# Designing an antibody Fv against a plasmid stabilization protein

The surface this binder covers lies mostly on two helices of a bacterial plasmid stabilization system protein, where a hydrophobic patch is bordered by acidic side chains and a connecting loop. All structures and binding outcomes here come from computation, and none from measurement.

Target: MPAVVRPTSAACADLLAAHDWYEHQSPGLGKDFVRMADAAFAGITRQPLLFPPVHRGLRRVLLRRFPYAVYYRVDDDAIRVIAVLHTAMDLGRLGER

Starting design: VH: QVQLVQSGAEVKKPGSSVKVSCKASGGTLSNYLVSWVRQAPGQGLEWMGWIIPSDGKTNYAQKFQGRVIITADESSNTAYMELNSLKSEDTAVYYCAKAKIRRSGSGISIYYGDSNIWGQGTMVTVSS VL: DIVLTQTPLSLPVSLGDQASISCRSSQSLGPFEALLSRHWYLQKPGQSPKLLIYKAMRRFSGVPDRFSGSGSGTDFTLKISRVEAEDLGVYFCSQETEYYRTTFGAGTKLELK

Modelled complex:
Amino acid sequence: MPAVVRPTSAACADLLAAHDWYEHQSPGLGKDFVRMADAAFAGITRQPLLFPPVHRGLRRVLLRRFPYAVYYRVDDDAIRVIAVLHTAMDLGRLGER
Amino acid sequence: QVQLVQSGAEVKKPGSSVKVSCKASGGTLSNYLVSWVRQAPGQGLEWMGWIIPSDGKTNYAQKFQGRVIITADESSNTAYMELNSLKSEDTAVYYCAKAKIRRSGSGISIYYGDSNIWGQGTMVTVSS
Amino acid sequence: DIVLTQTPLSLPVSLGDQASISCRSSQSLGPFEALLSRHWYLQKPGQSPKLLIYKAMRRFSGVPDRFSGSGSGTDFTLKISRVEAEDLGVYFCSQETEYYRTTFGAGTKLELK
Repeated sequence: MPAVVRPTSAACADLLAAHDWYEHQSPGLGKDFVRMADAAFAGITRQPLLFPPVHRGLRRVLLRRFPYAVYYRVDDDAIRVIAVLHTAMDLGRLGER
Repeated sequence: QVQLVQSGAEVKKPGSSVKVSCKASGGTLSNYLVSWVRQAPGQGLEWMGWIIPSDGKTNYAQKFQGRVIITADESSNTAYMELNSLKSEDTAVYYCAKAKIRRSGSGISIYYGDSNIWGQGTMVTVSS
Repeated sequence: DIVLTQTPLSLPVSLGDQASISCRSSQSLGPFEALLSRHWYLQKPGQSPKLLIYKAMRRFSGVPDRFSGSGSGTDFTLKISRVEAEDLGVYFCSQETEYYRTTFGAGTKLELK
């Protein structure tokens, strides 16, 4: 199994925007968000095919405690995280990636 | 914008101590974390520790634990770094730097906007 | 403590060249935690260091868009798309760990050929 989670630049931007928003709400809340996201990445690494694709070959994992989802594809040699978006976000926006 | 002005250069003998000051002008240190970083001639940067002046909490690099004392006087907007038992290897430029913070309980976050400003540096020379 | 390994230590360039500086951390962090903890500083000759890139990819105020940062896990990279004379100096990567304890790389001197 590929063991490496490789967020795209767009996914990194998603993560930083969400972190900054939560950190603005309460100091330390952004760090909690980071920990939940990294836990989700670790879960994806352990079982990358656990959940079936939800849209256009993308798979999805929900974060604990936060209304965000990690969207990823499994390639031959990597797990590519392409977005980390609020669960209310329109999936059509992923087509831009 | 808060500027940081450091005390002047010092020449010290081995075994003595030095205390470098770092004064904020144009504002206060009350919402900041103040770090101390040194740079030996021709060398890189080495983090020594930090203080949050508003509550006096400190954190020291393991290398300097027991030799460095970082303090602050919030009323004068000045932070201090004292390094004891000086050796020739302590010859360096000593910088203070500030970062704006927000606290909630025990949590700390840094705001990187206008917050990362360095003092001009203080040369400390240790020679016999 | 963490060791940050910068490569190269010296980078001779001509003006207009693309430049790339790498930093590798001895500590394995989660990809996102690593992203938040990595920064780049520039020290121009005779000056104090100044923040250039924070959180691996964000440019500090006033930093031109020819500077970009990237990376995750143990490796992160600073790129300059077209080197200008004002970009010369020493670049340091840094990593913050728990409670904002900081480690710096040894520095990369960007200099004219």

Binder residues are marked HC (heavy chain) or LC (light chain), numbered sequentially along each chain; unmarked residues belong to the target. At the start, CDR-L1 covers the patch around L15, V34 and A37, CDR-L2 meets L16 and D20, and CDR-H3 reaches E23, H24 and P27.

## Trial 1: HC R103D

HC R103, in CDR-H3, only grazes P27. With aspartate here, how would the binder fare against the starting design?

Result: Likely worse. The aspartate makes no lasting contact, and the pose shifts. A negative charge may be unwelcome near this acidic surface.

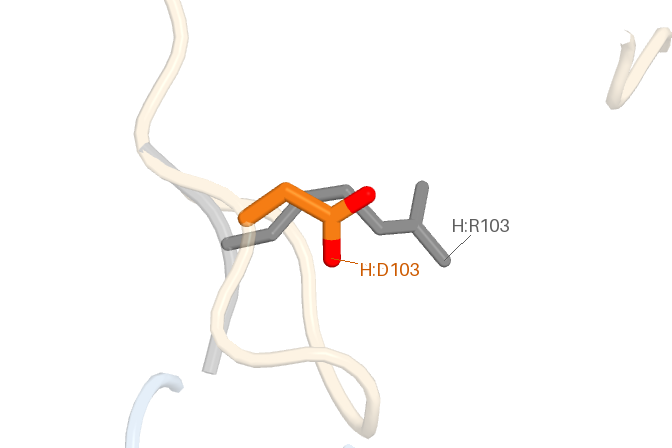
HC R103D, with the old binder laid onto the new pose and no target residue close enough to draw; close-ups show old side chains gray, new ones orange and target residues blue. The close-ups each come from a single predicted structure, whose polar contacts are dashed; the discussion ignores those that don't recur across predictions.

## Trial 2: HC R102G, HC S109D and LC F32Y

In CDR-H3, HC R102 hydrogen-bonds to the H24 backbone and rests on P27, while HC S109 bonds to E23. LC F32, in CDR-L1, contacts L15, F33, V34 and A37. Does this variant at least match the running best?

Result: No, it is predicted to fall short. The glycine loses both contacts, and the aspartate pairs with K31 but sits near the like-charged E23. The tyrosine adds bonds to the L15 and H19 backbones. The losses may outweigh the gains, but no edit is isolated.

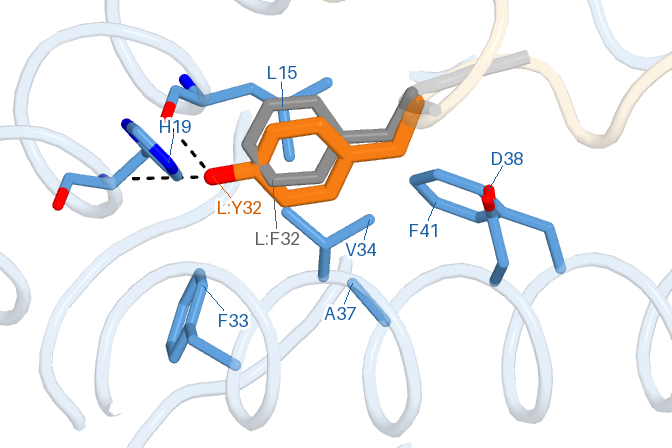
LC F32Y among L15, H19, F33, V34 and A37.

## Trial 3: LC L35W

LC L35, in CDR-L1, lies against C12 and L16. Does tryptophan hurt binding?

Result: Yes, predicted binding suffers. The ring keeps only C12, and LC F32 slides from F33 and V34 toward P7 and F41. The extra bulk probably displaces the loop.

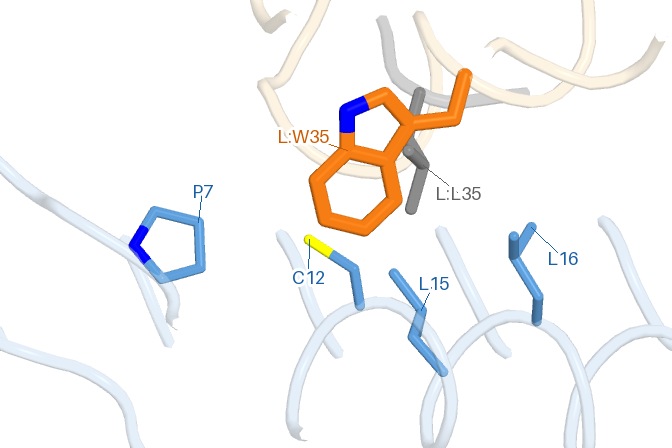
LC L35W near P7, C12, L15 and L16.

## Trial 4: LC E33Q

LC E33, in CDR-L1, bonds to D38 through its backbone, bringing two negative charges close. Does the glutamine variant retain less affinity?

Result: No, predicted affinity is about the same, and the edit is not kept. The backbone bond survives and HC R102 gains packing with H24. The repulsion apparently costs little.

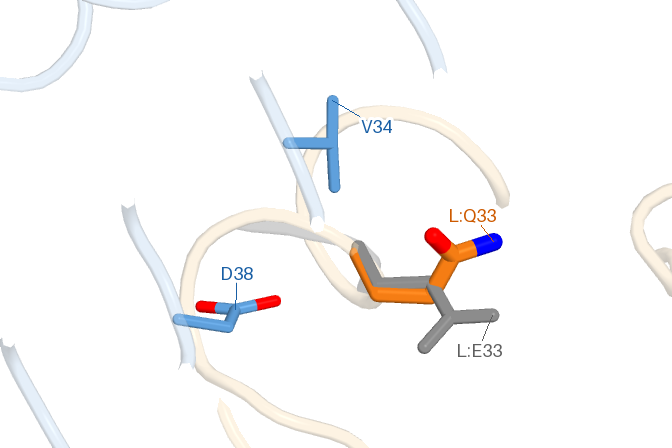
LC E33Q beside V34 and D38.

## Trial 5: LC F32I

LC F32 sits in the hydrophobic patch, its backbone bonded to D38. What is the net effect of isoleucine?

Result: A predicted loss. Isoleucine keeps L15, V34 and A37 but loses F33 and the D38 bond. Branching next to the backbone may fit poorly here.

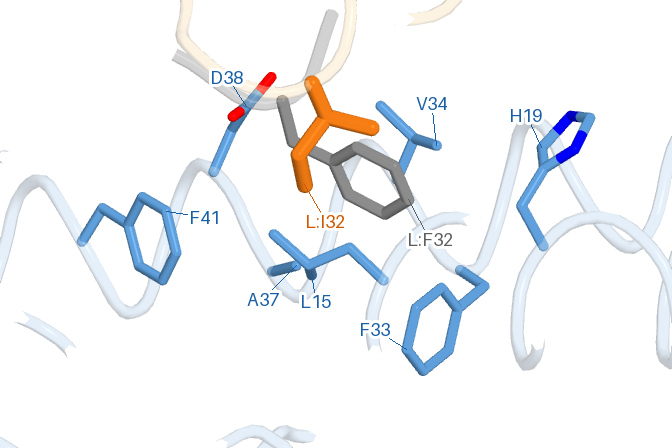
LC F32I among L15, F33, V34, A37 and D38.

## Trial 6: HC R102I

HC R102 touches P27 and bonds to the H24 backbone. With isoleucine, does binding go up, down or stay flat?

Result: Down, in the prediction. The P27 contact remains, but this side chain cannot hydrogen-bond, which may explain the drop.

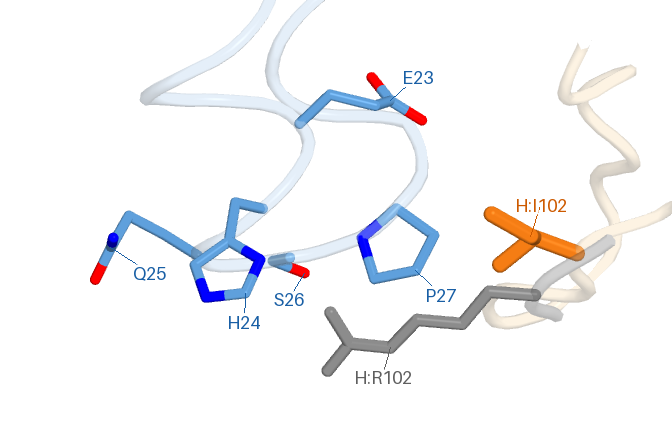
HC R102I beside H24 and P27.

## Trial 7: LC L36W

LC L36, in CDR-L1, nestles against H19 and V34. How would tryptophan fare?

Result: Likely far worse. No reliable pose emerges, so its contacts are unknown. The ring may be too large for the space between the helices.

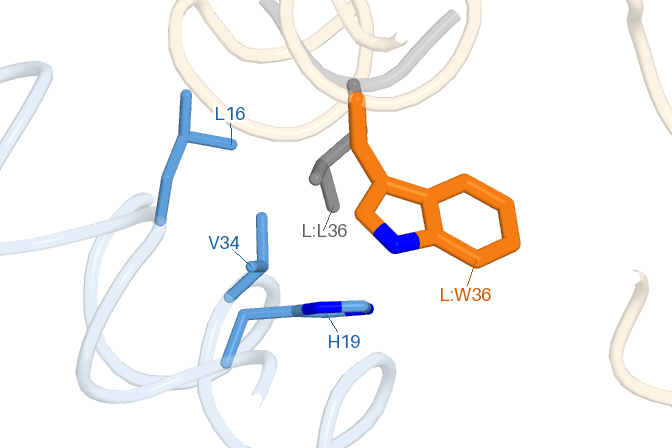
LC L36W near L16, H19 and V34.

## Trial 8: HC S104L

HC S104, in CDR-H3, touches P27. Does leucine clear the bar set by the running best?

Result: No, it is expected to fall short. Leucine also touches P27, so the contacts leave the loss unexplained.

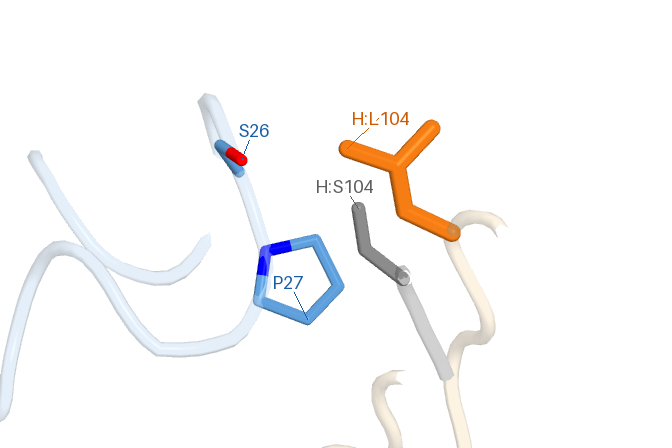
HC S104L beside S26 and P27.

## Trial 9: LC R38V

LC R38, in CDR-L1, has no persistent contact with the target. Does valine hurt binding?

Result: No, it is predicted to help, and this becomes the running best. Valine makes no contact either, but LC F32 trades F33 and V34 for P7, D38 and F41. A similar shift accompanied the loss with LC L35W, so the cause may lie elsewhere, perhaps in how the loop is supported.

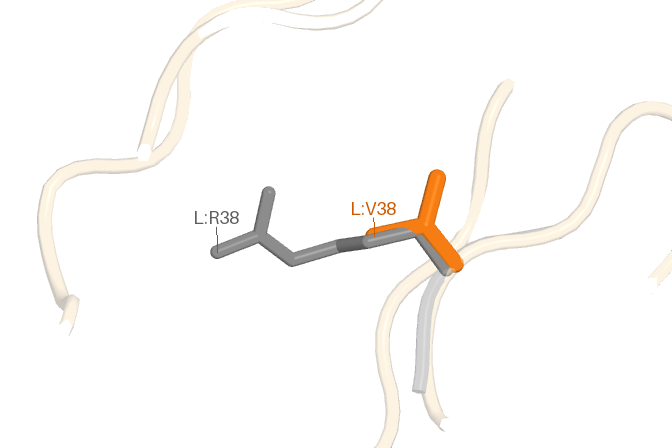
LC R38V, with no target residue close enough to draw.

## Trial 10: HC R102L, HC S109Y and LC Y100D

HC R102 now only rests on P27, HC S109 bonds to E23, and LC Y100, in CDR-L3, makes no steady contact. Does this variant retain less affinity?

Result: No, computed affinity is about level, and the edits are not kept. Leucine holds P27, tyrosine bonds to H19 and leans on E23, and aspartate stays off the target. Individual effects could be small or could cancel.

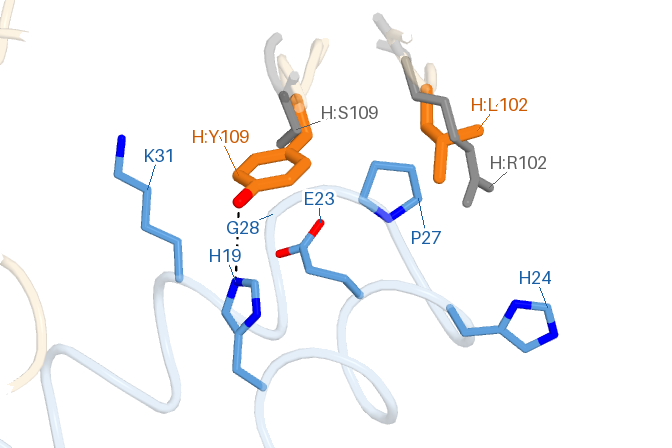
HC S109Y and HC R102L near H19, E23, H24 and P27.

## Trial 11: HC G107Y

HC G107, in CDR-H3, has no side chain and no stable contact. What is the net effect of tyrosine?

Result: A predicted gain, and the edit is carried forward. The ring lies against P27, G28 and K31, probably helping by covering surface that glycine leaves unused.

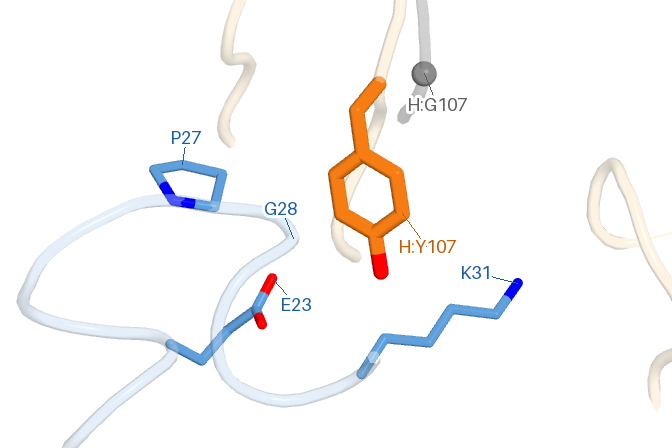
HC G107Y beside E23, P27, G28 and K31.

## Trial 12: LC R58F

LC R58, in CDR-L2, touches L16 and forms a salt bridge with D20. Does phenylalanine send binding up, down or neither?

Result: Down, as modelled. The ring keeps L16 but cannot pair with D20, and LC F32 loses a contact with V84. The missing salt bridge is the likeliest cause.

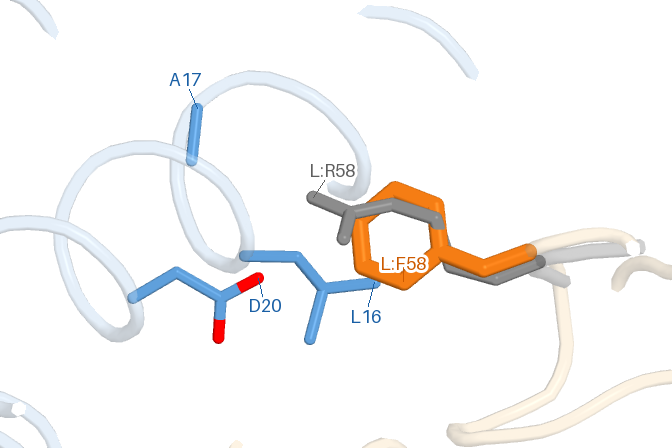
LC R58F near L16, A17 and D20.

## Trial 13: HC Y111I, LC F32L and LC E33K

HC Y111, in CDR-H3, makes no regular contact. LC F32 touches P7, L15, A37, D38, F41 and V84, and LC E33 sits beside the like-charged D38. How would this trio fare?

Result: Likely better, and all three are carried forward. Leucine settles against L15, F33 and V34, lysine removes the repulsion, and both keep their backbone bonds to D38. Isoleucine stays off the target. HC Y107 gains a bond to E23, and LC L36 trades V34 for L16. No single edit can take the credit.

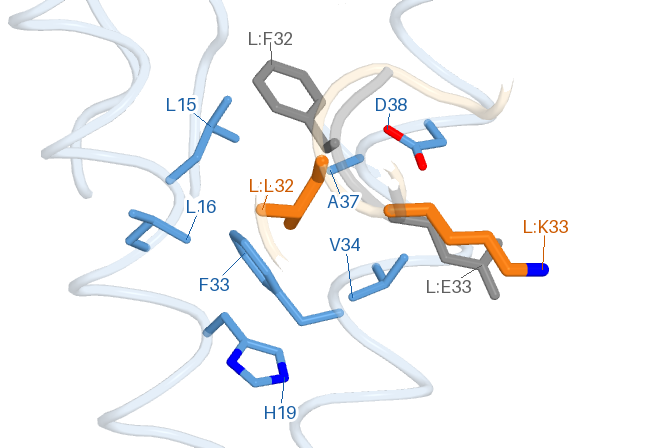
LC F32L and LC E33K near L15, F33, V34 and D38.

## Trial 14: HC R102E, HC R103K and LC L32F

HC R102 now bonds to the E23 and H24 backbones, HC R103 brushes P27, and LC L32 contacts L15, F33 and V34. Does this variant at least equal the running best?

Result: No, it is predicted to fall far short. Glutamate loses those bonds and, like the lysine, only skims P27. Phenylalanine swings back toward P7 and F41. An acid near E23 is a plausible culprit, though untested alone.

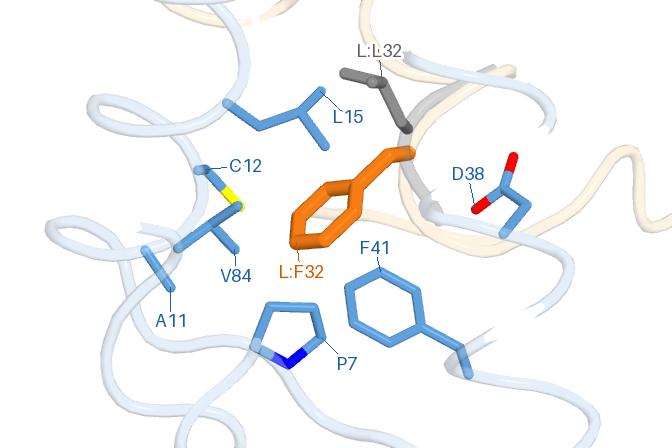
LC L32F near P7, L15, D38, F41 and V84.

## Trial 15: LC L36F

LC L36 now touches L16 and H19. Does phenylalanine hurt binding?

Result: Yes, predicted binding suffers badly. The ring adds L15 and V34, but LC L32 leaves F33 and V34, and LC K33 loses its D38 bond. As with tryptophan, crowding seems likely.

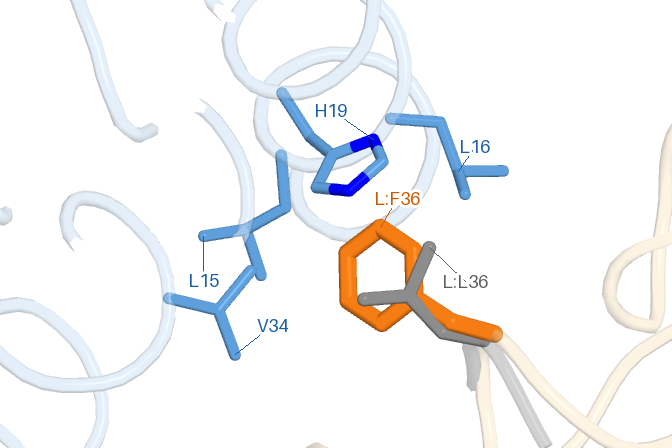
LC L36F among L15, L16, H19 and V34.

## Trial 16: HC Y107D, LC L32F and LC L36I

HC Y107 bonds to E23 and covers P27, G28 and K31. LC L32 contacts L15, F33 and V34, and LC L36 meets L16 and H19. Does this variant retain less affinity?

Result: Yes, less is predicted. Aspartate keeps only G28, phenylalanine trades F33 and V34 for A37 and F41, and isoleucine swaps L16 for V34. HC I108 gains a backbone bond to K31. Losing the tyrosine may matter, but the effects cannot be separated.

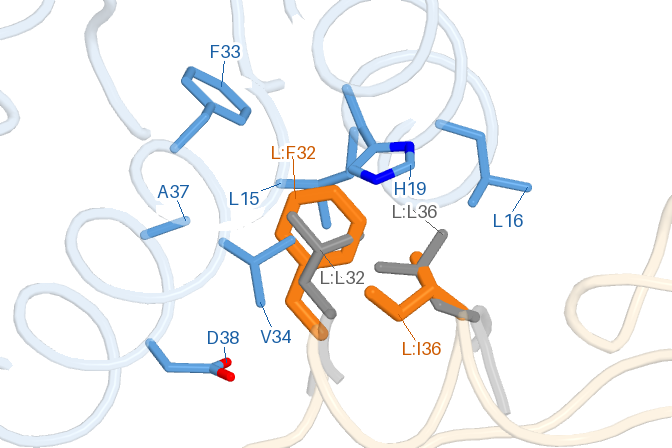
LC L32F and LC L36I near L15, L16, H19, V34 and A37.

## Trial 17: LC L35F

LC L35 now touches only C12. What is the net effect of phenylalanine?

Result: A large predicted loss. The ring adds L15, but LC L32 loses F33, LC L36 loses L16, and LC K33 loses its D38 bond. Again, an aromatic here appears to unseat its neighbors.

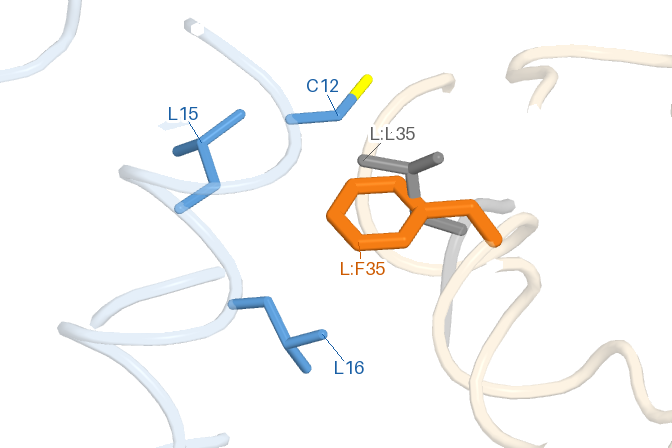
LC L35F beside C12, L15 and L16.

## Trial 18: LC G30K

LC G30, in CDR-L1, makes only glancing contact with D38. With lysine, is binding up, down or flat?

Result: Predicted binding is down. Lysine touches D38 without forming a salt bridge, and LC L32 and LC K33 both lose their backbone bonds to it. Glycine may permit the loop shape those bonds need.

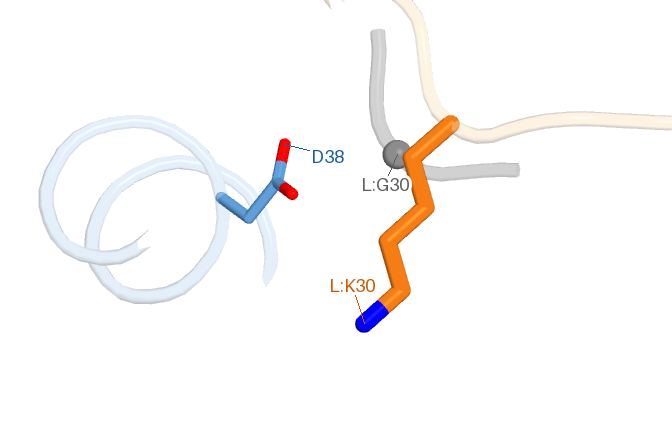
LC G30K beside D38.

## The overall best

The best design comes from trial 13 and carries HC G107Y, HC Y111I, LC F32L, LC E33K and LC R38V. It is predicted to bind far better than the start, with a confidently modelled interface.

Final design: VH: QVQLVQSGAEVKKPGSSVKVSCKASGGTLSNYLVSWVRQAPGQGLEWMGWIIPSDGKTNYAQKFQGRVIITADESSNTAYMELNSLKSEDTAVYYCAKAKIRRSGSYISIIYGDSNIWGQGTMVTVSS VL: DIVLTQTPLSLPVSLGDQASISCRSSQSLGPLKALLSVHWYLQKPGQSPKLLIYKAMRRFSGVPDRFSGSGSGTDFTLKISRVEAEDLGVYFCSQETEYYRTTFGAGTKLELK

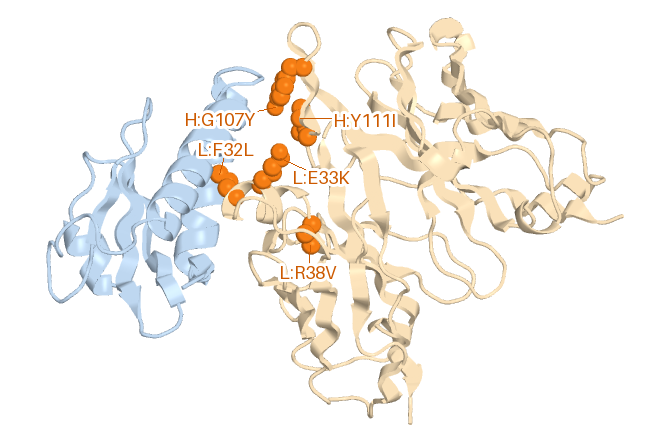
The final complex, with the target pale blue, the binder pale orange and side chains that differ from the start as orange spheres.

## What this target wants

On the hydrophobic patch, the predictions favor leucine at LC 35 and LC 36, facing C12, L16 and H19. Leucine at LC 32 and lysine at LC 33 are favored too, though only as part of a combined change. Their backbone bonds to D38 appear best served by glycine at LC 30, and valine is preferred over arginine at LC 38.

Around the rim, the predictions favor arginine at LC 58, pairing with D20 alongside LC K55, and tyrosine at HC 107, over P27, G28 and K31. They also favor keeping HC R102 by the E23 and H24 backbones and HC S104 on P27.

They argue against aromatics at LC 35 and LC 36, isoleucine at LC 32 and, more tentatively, new acids in CDR-H3. Extra contacts tend not to pay when they displace those the loop already makes.